Nanobody substitutions against a META domain-containing protein from Acetobacteraceae

The target, a META domain-containing protein: MRRWLLAGLVLSATGCATQASYQRHVDGFIGQDATRLYLGWGAPMRMAPLPGGGLAVSFLSNVLASPGFGWRGCETTFILDQDGIVRLASFHGNNCLL

The starting nanobody, numbered sequentially along its chain: QVQLQESGGGLVQAGGSLRLSCAVSGSLLDIPILDWYRQAPGKQRELVASLWQQGITIYADSVKGRFTITRDNAKNTVYLQMNSLKPEDTAVYYCHAKAPADEDSLLLVSYWGQGTQVTVSS

Here is the predicted structure of the unmutated complex.
């Protein structure tokens, strides 16, 4: 039981460190305007207006098709306020890498 | 399906002005992102200006204060007003849109025009 818990902790710690590094990277855009986003990320691949006049914009990255392993990729989403300023950054996917 | 057609390119002396036009099929009200890109010989295509449906405008540092992106929703046309032109602005200029592939999609895909040549002589 203890050896299984340690192995699980190691795998979780490795995954958390990778995700934490990616989160720190995308959080670096908080406080930046849409110009900074476009210059760094290109044109958004998803865009949704939010209640109160905000905007969610999303980017797909690191998209790979691997034989026998299925789809891989990363979706990063920024929440912009009414003035086009980034207030929040989040991501999901199985290939979110710097 | 969005179709884009540029016009208004040509030869102009440094310090001059041109206005590029991009005729867009369908309604501009349904297109979240409208851009101008350019590509000079031997260089990668680069963003010049972007106009978002919410009114956000974006300009490359090299063109700020000289270029203005606008839209006319009634004419379904996007414009790039280019003032104080420099030889460094010589490029093929492309109209670009990010729009849904179909009515029910939230995923935006790229549509490109054919490009129009702008040549700025010294």

All structures and binding outcomes here are a model's predictions, not measurements.

1. What happens when the binder's leucine 106, in CDR3, is changed to aspartate? The design ranks higher and becomes the incumbent. Leu106 only grazes the target's Met45 and Arg46, whereas Asp106 forms a salt bridge with Arg46. The gain probably comes from replacing a little-used hydrophobic side chain with a negative charge beside a positive one.

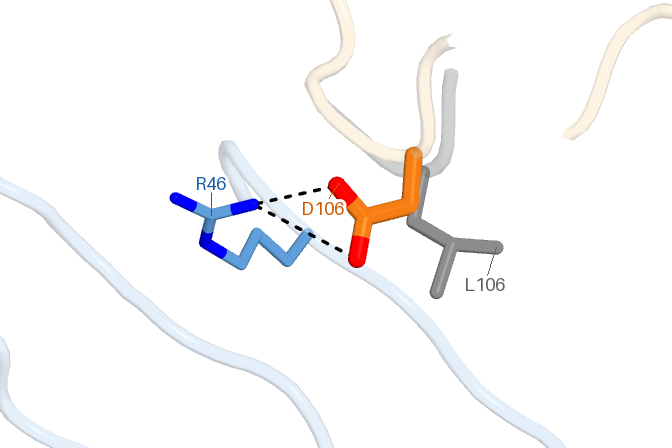
Leucine 106 to aspartate beside target Arg46, with the old side chain in gray, the new one in orange and the target in blue. Only one of the repeated predictions is pictured each time, with dashes for its possible hydrogen bonds; the discussion ignores those that don't recur across predictions.

2. How does the incumbent respond to changing isoleucine 58 to methionine in CDR2, with aspartate 106 to glutamate and leucine 107 to isoleucine in CDR3? It ranks far lower, so the substitutions are dropped. In the incumbent, Ile58 rests against target Ala34, Thr35 and Tyr38, Asp106 pairs with target Arg46, and Leu107 lies against target Met45 and Arg46. The variant cannot be placed reliably. Each substitution keeps the general chemistry, which suggests that length or branching matters at one or more of these sites.

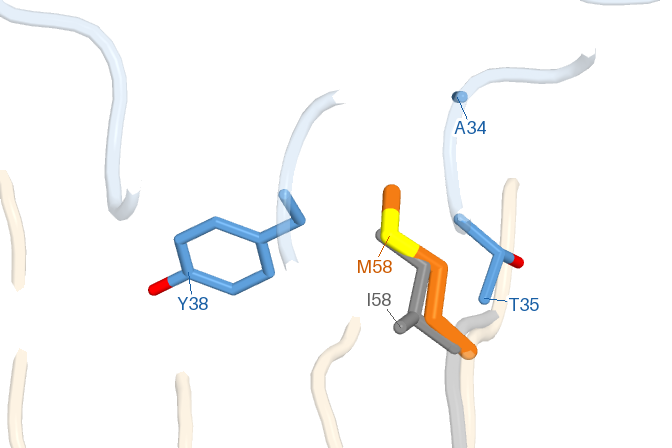
Isoleucine 58 to methionine, with target Ala34, Thr35 and Tyr38.

3. What follows from changing serine 50 to glutamate in CDR2? The modelled interface deteriorates sharply, and serine stays. Either residue touches target Tyr38, but with Glu50 the binder's Asp35 loses its hydrogen bond to that tyrosine. Binder Trp52 also loses target Leu55, and binder Lys98 loses target Ala43. New contacts, from binder Pro32 and Gln53 to target Met47 and from Trp52 to target Leu37, do not compensate. A larger, charged side chain seems to disturb the fit around Tyr38.

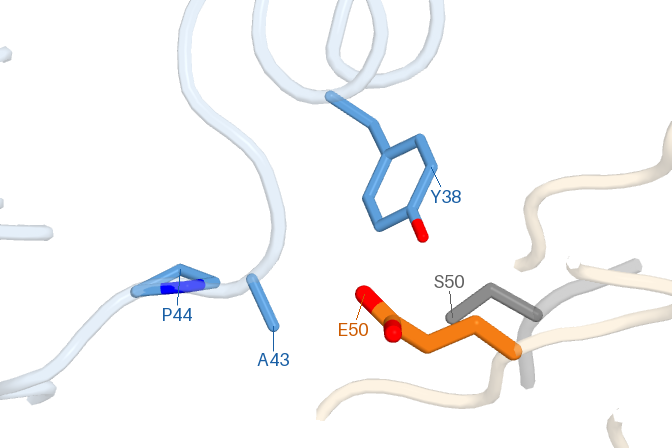
Serine 50 to glutamate, with target Tyr38, Ala43 and Pro44.

4. How does leucine 107 to arginine fare in CDR3? This step is predicted to diminish binding and is not kept. Leu107 contacts both Met45 and Arg46 of the target, while Arg107 retains only Met45. A positive side chain is plausibly a poor neighbour for Arg46, whose hydrocarbon stem a leucine can approach without repulsion.

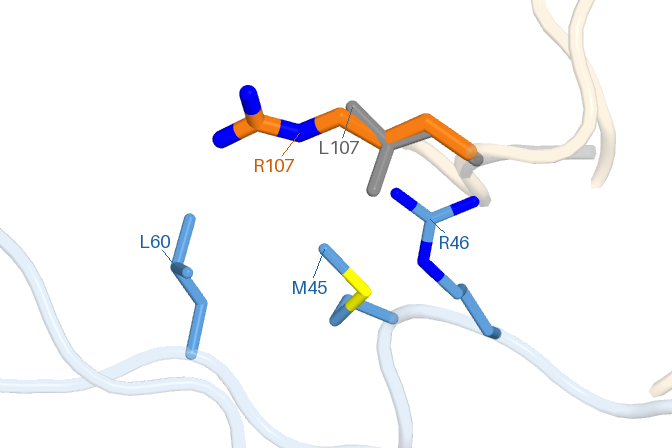
Leucine 107 to arginine, with target Met45, Arg46 and Leu60.

5. What is the effect of lysine 98 to phenylalanine, also in CDR3? The variant ranks far lower, leaving the incumbent in place. Lys98 sits against target Ala43, and with Phe98 the model finds no dependable binding arrangement. A rigid ring may not fit where a slender, flexible chain does, though there are no new contacts to confirm this.

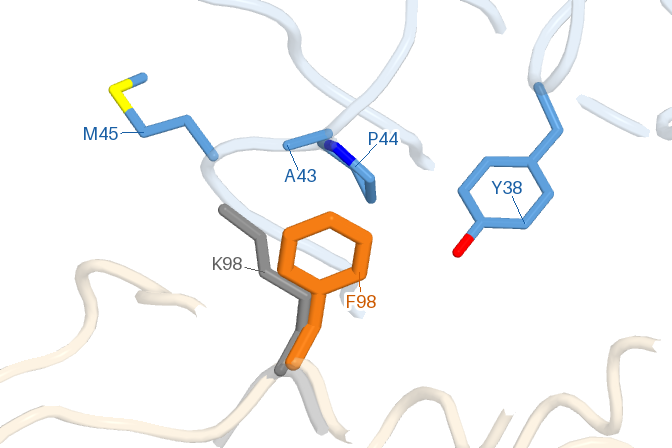
Lysine 98 to phenylalanine, with target Tyr38, Ala43, Pro44 and Met45.

6. What if CDR3 takes lysine 98 to glycine, leucine 107 to aspartate and leucine 108 to proline together? Predicted binding diminishes greatly, and none is retained. In the incumbent, Lys98 touches target Ala43, both leucines touch target Met45 and Arg46, and the backbone of Leu108 hydrogen-bonds to that of Met45. The variant's position is uncertain. Glycine removes a side chain, aspartate removes hydrophobic surface and proline constrains the backbone, so any of them could contribute.

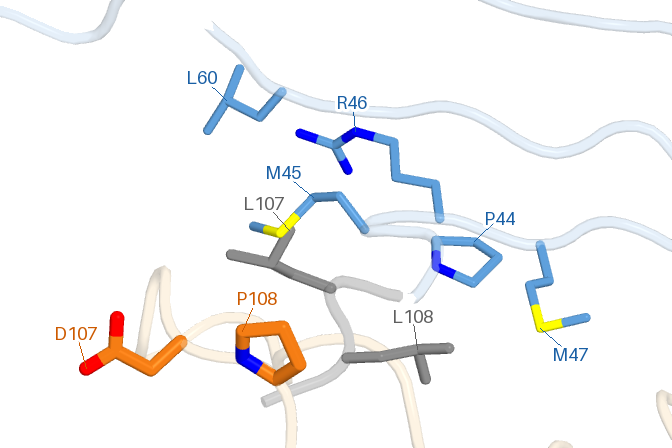
Leucine 108 to proline and leucine 107 to aspartate, with target Pro44, Met45, Arg46, Met47 and Leu60.

7. Where does the design land with proline 32 to tyrosine in CDR1, plus glutamine 54 to glycine and isoleucine 58 to leucine in CDR2? It ranks far lower than the incumbent, which stands. Beforehand, Pro32 just brushes target Met47, Gln54 leans on target Leu55, and Ile58 covers target Ala34, Thr35 and Tyr38. Afterwards there is no trustworthy model of the complex, so the contacts cannot show which substitution is responsible.

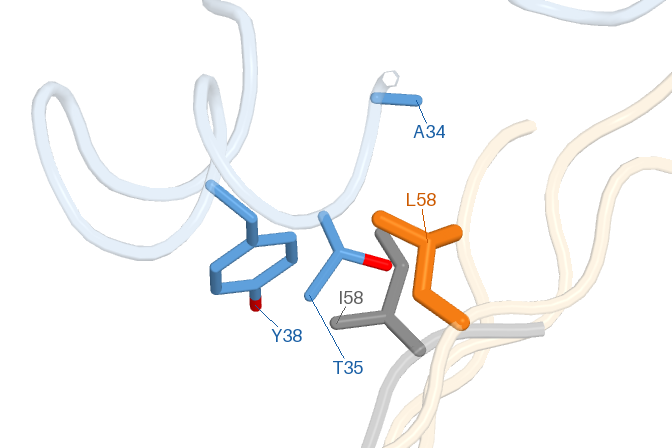
Isoleucine 58 to leucine, with target Ala34, Thr35 and Tyr38.

8. What does isoleucine 58 to valine do on its own? The ranking is essentially unchanged, and the incumbent keeps isoleucine. Val58 meets the same residues of the target helix, Ala34, Thr35 and Tyr38, while binder Trp52 picks up a contact with target Leu80. Valine is branched like isoleucine but one carbon smaller, and that carbon appears dispensable here.

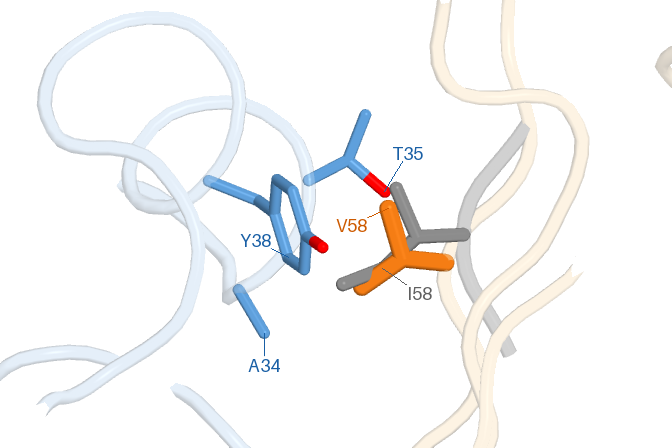
Isoleucine 58 to valine, with target Ala34, Thr35 and Tyr38.

9. How does leucine 108 to proline perform as a lone substitution? The modelled interface deteriorates severely, and leucine remains. Leu108 lies against target Met45 and Arg46 and makes a backbone hydrogen bond with Met45, which belongs to a strand. The proline variant has no reliable placement. Proline lacks an amide hydrogen and restricts backbone shape, so it probably disrupts this pairing. This substitution alone could account for the loss in step 6, although that does not clear the other two.

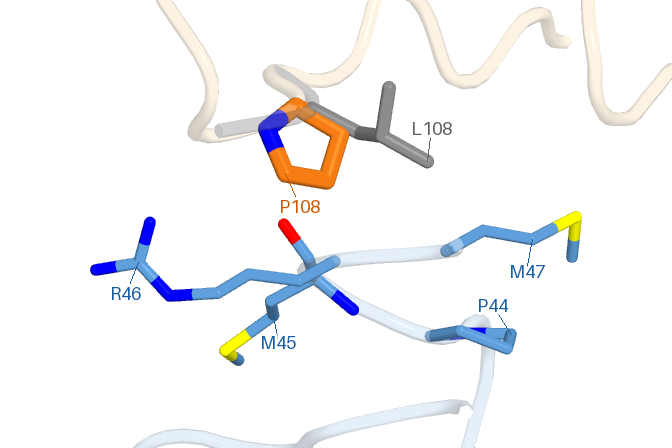
Leucine 108 to proline, laid onto the earlier design's pose, with target Pro44, Met45, Arg46 and Met47.

10. What comes of pairing glutamine 53 to isoleucine in CDR2 with lysine 98 to methionine in CDR3? The pair ranks lower and is discarded. Neither residue at binder position 53 touches the target consistently, and Met98 meets target Ala43 as lysine does. The visible loss is elsewhere, between binder Trp52 and target Pro44. That hints at an indirect shift, which cannot be assigned to either substitution.

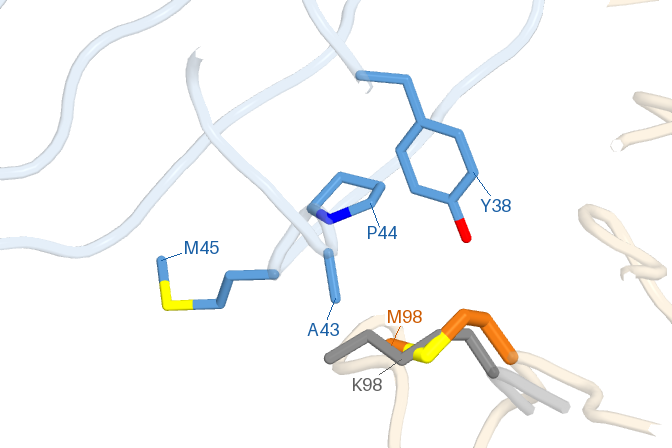
Lysine 98 to methionine, with target Tyr38, Ala43, Pro44 and Met45.

11. What about glutamine 54 to glycine with lysine 98 to glutamine? Predicted binding stays about level, and the incumbent is unchanged. Gly54 gives up the contact with target Leu55. Gln98 keeps target Ala43 and adds a hydrogen bond to the backbone of target Pro44, while binder Ile56 gains target Gly84. The gains and the loss may cancel, or each may simply be small.

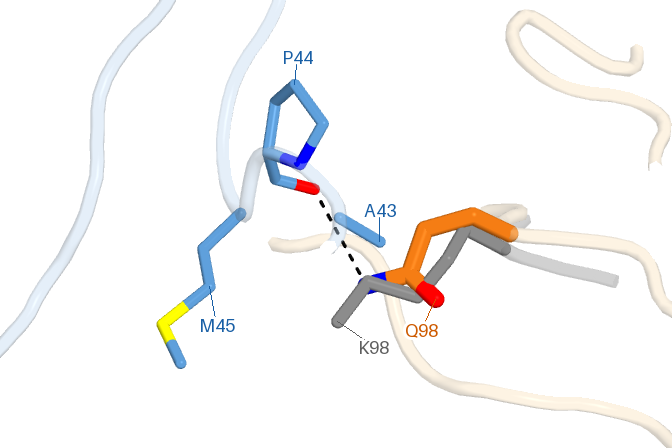
Lysine 98 to glutamine, with target Ala43, Pro44 and Met45.

12. How do serine 50 to leucine and tryptophan 52 to phenylalanine, both in CDR2, affect the design? They are predicted to diminish binding greatly and are set aside. The incumbent's Ser50 adjoins target Tyr38, and its Trp52 spans target Ala34, Tyr38, Pro44, Met47 and Leu55. The model cannot settle on a complex for the variant. Phenylalanine may cover too little of this hydrophobic patch, and leucine may crowd Tyr38, but the step does not separate those effects.

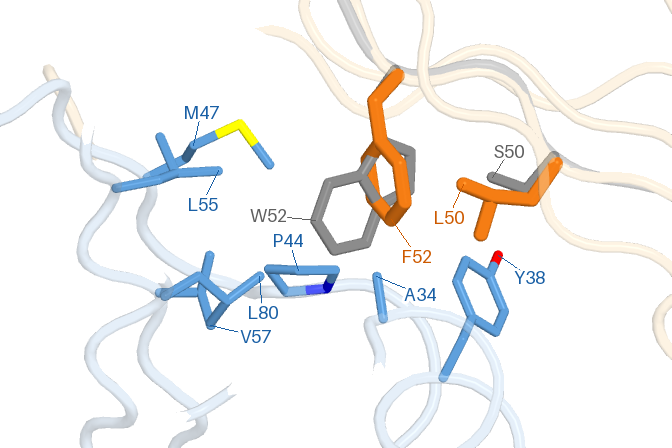
Tryptophan 52 to phenylalanine and serine 50 to leucine, laid onto the earlier design's pose, with target Ala34, Tyr38, Pro44, Met47, Leu55, Val57 and Leu80.

13. What results from changing leucine 107 to asparagine? The design ranks lower, so leucine is kept. Asn107 hydrogen-bonds to target Arg46, but leucine's packing against target Met45 and Arg46 disappears, as does the salt bridge from binder Asp106. The new bond seems a poor exchange for these. Together with step 4, this suggests that position 107 prefers a hydrophobic side chain.

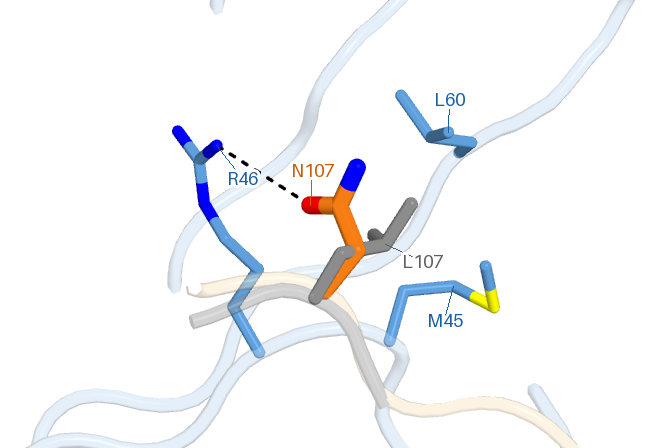
Leucine 107 to asparagine, with target Met45, Arg46 and Leu60.

14. How does serine 50 to histidine fare alongside aspartate 106 to asparagine? The modelled interface deteriorates drastically, and the incumbent holds. Ser50 contacts target Tyr38 and Asp106 pairs with target Arg46, whereas the variant yields no dependable contacts. Neutral asparagine cannot form the salt bridge, and histidine adds bulk beside Tyr38. Crowding would fit steps 3 and 12 too, though only step 3 isolates position 50.

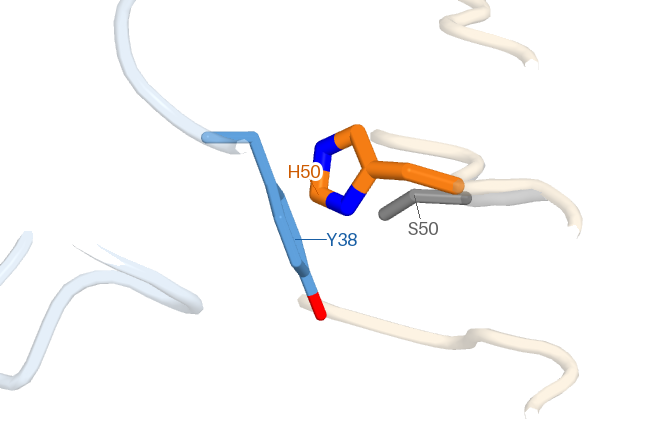
Serine 50 to histidine, laid onto the earlier design's pose, with target Tyr38.

15. What happens when CDR2 takes glutamine 54 to asparagine, isoleucine 56 to leucine and isoleucine 58 to leucine? The combination is predicted to boost binding and becomes the incumbent. Asn54 keeps target Leu55 and adds a hydrogen bond to the backbone of target Gly53. Position 56 moves from target Ala34 to Gly84, and Leu58 preserves the contacts with target Ala34, Thr35 and Tyr38. Binder Trp52 and Gln53 gain target Leu80 and Met47 respectively, while binder Ser50 loses Tyr38. No single substitution can take the credit. Since Leu58 is accommodated here and Gly54 in step 11, Tyr32 becomes the likeliest cause of the loss in step 7.

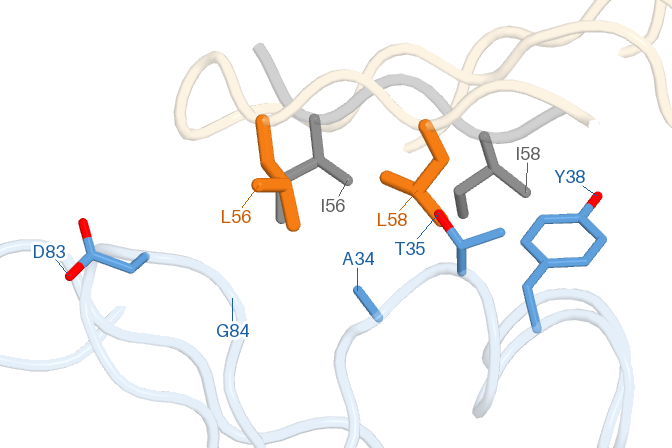
Isoleucines 58 and 56 to leucine, with target Ala34, Thr35, Tyr38, Asp83 and Gly84.

16. What is the effect of isoleucine 33 to valine in CDR1 with threonine 57 to arginine in CDR2? The modelled interface improves, and both are carried forward. Ile33 touches target Pro44 and Met47, while the smaller Val33 touches only Pro44. Position 57 has no lasting target contact before or after, and binder Ser50 regains target Tyr38. A smaller residue at 33 might let its neighbours settle closer, but the contacts do not clearly explain the gain.

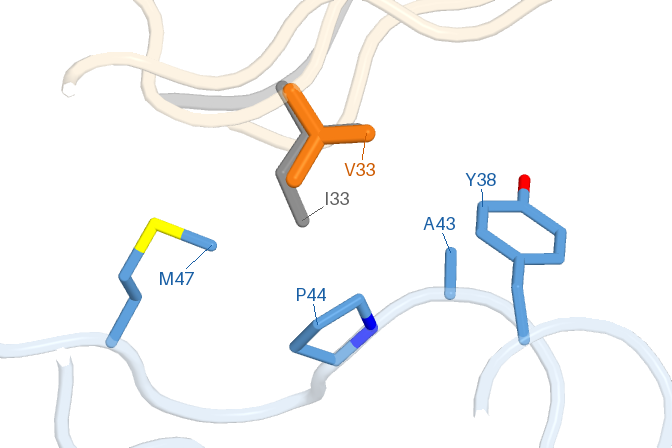
Isoleucine 33 to valine, with target Tyr38, Ala43, Pro44 and Met47.

The best design overall comes from step 16. It carries Val33, Asn54, Leu56, Arg57, Leu58 and Asp106, ranks far higher than the start, and has a confidently predicted interface.

Its sequence is: QVQLQESGGGLVQAGGSLRLSCAVSGSLLDIPVLDWYRQAPGKQRELVASLWQNGLRLYADSVKGRFTITRDNAKNTVYLQMNSLKPEDTAVYYCHAKAPADEDSDLLVSYWGQGTQVTVSS

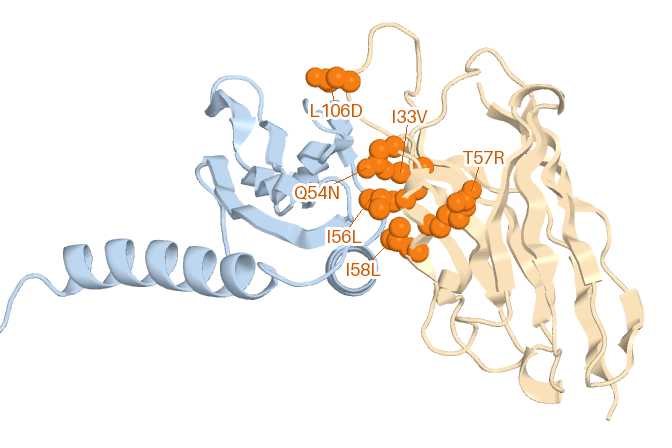
The whole final complex, with the target in pale blue, the binder in pale orange and side chains that differ from the start as orange spheres.

What does this target want from a binder? The predictions favor a close fit around target Tyr38, with hydrogen bonds from binder Asp35 and Tyr37, packing from binder Leu47, a small serine at 50 and a branched aliphatic residue at 58. Binder Trp52 covers the adjoining hydrophobic patch, including target Pro44, Met47, Leu55, Val57 and Leu80. Binder Asn54, Leu56 and Leu58 are favored as a group, as are Val33 and Arg57.

Along the target strand at Met45 and Arg46, the predictions favor aspartate at binder position 106 for the salt bridge, leucine at 107, and a backbone at 108 that is free to hydrogen-bond. Position 98 appears to suit a flexible polar residue such as lysine or glutamine. Binder Asp61 also pairs with target Arg36 in the final model, though no step tests it.

The predictions argue against glutamate at binder position 50, phenylalanine at 98, arginine or asparagine at 107, and proline at 108. Other bulky residues at 50, a smaller ring at 52 and tyrosine at 32 also look unfavorable, but that evidence comes only from combined substitutions.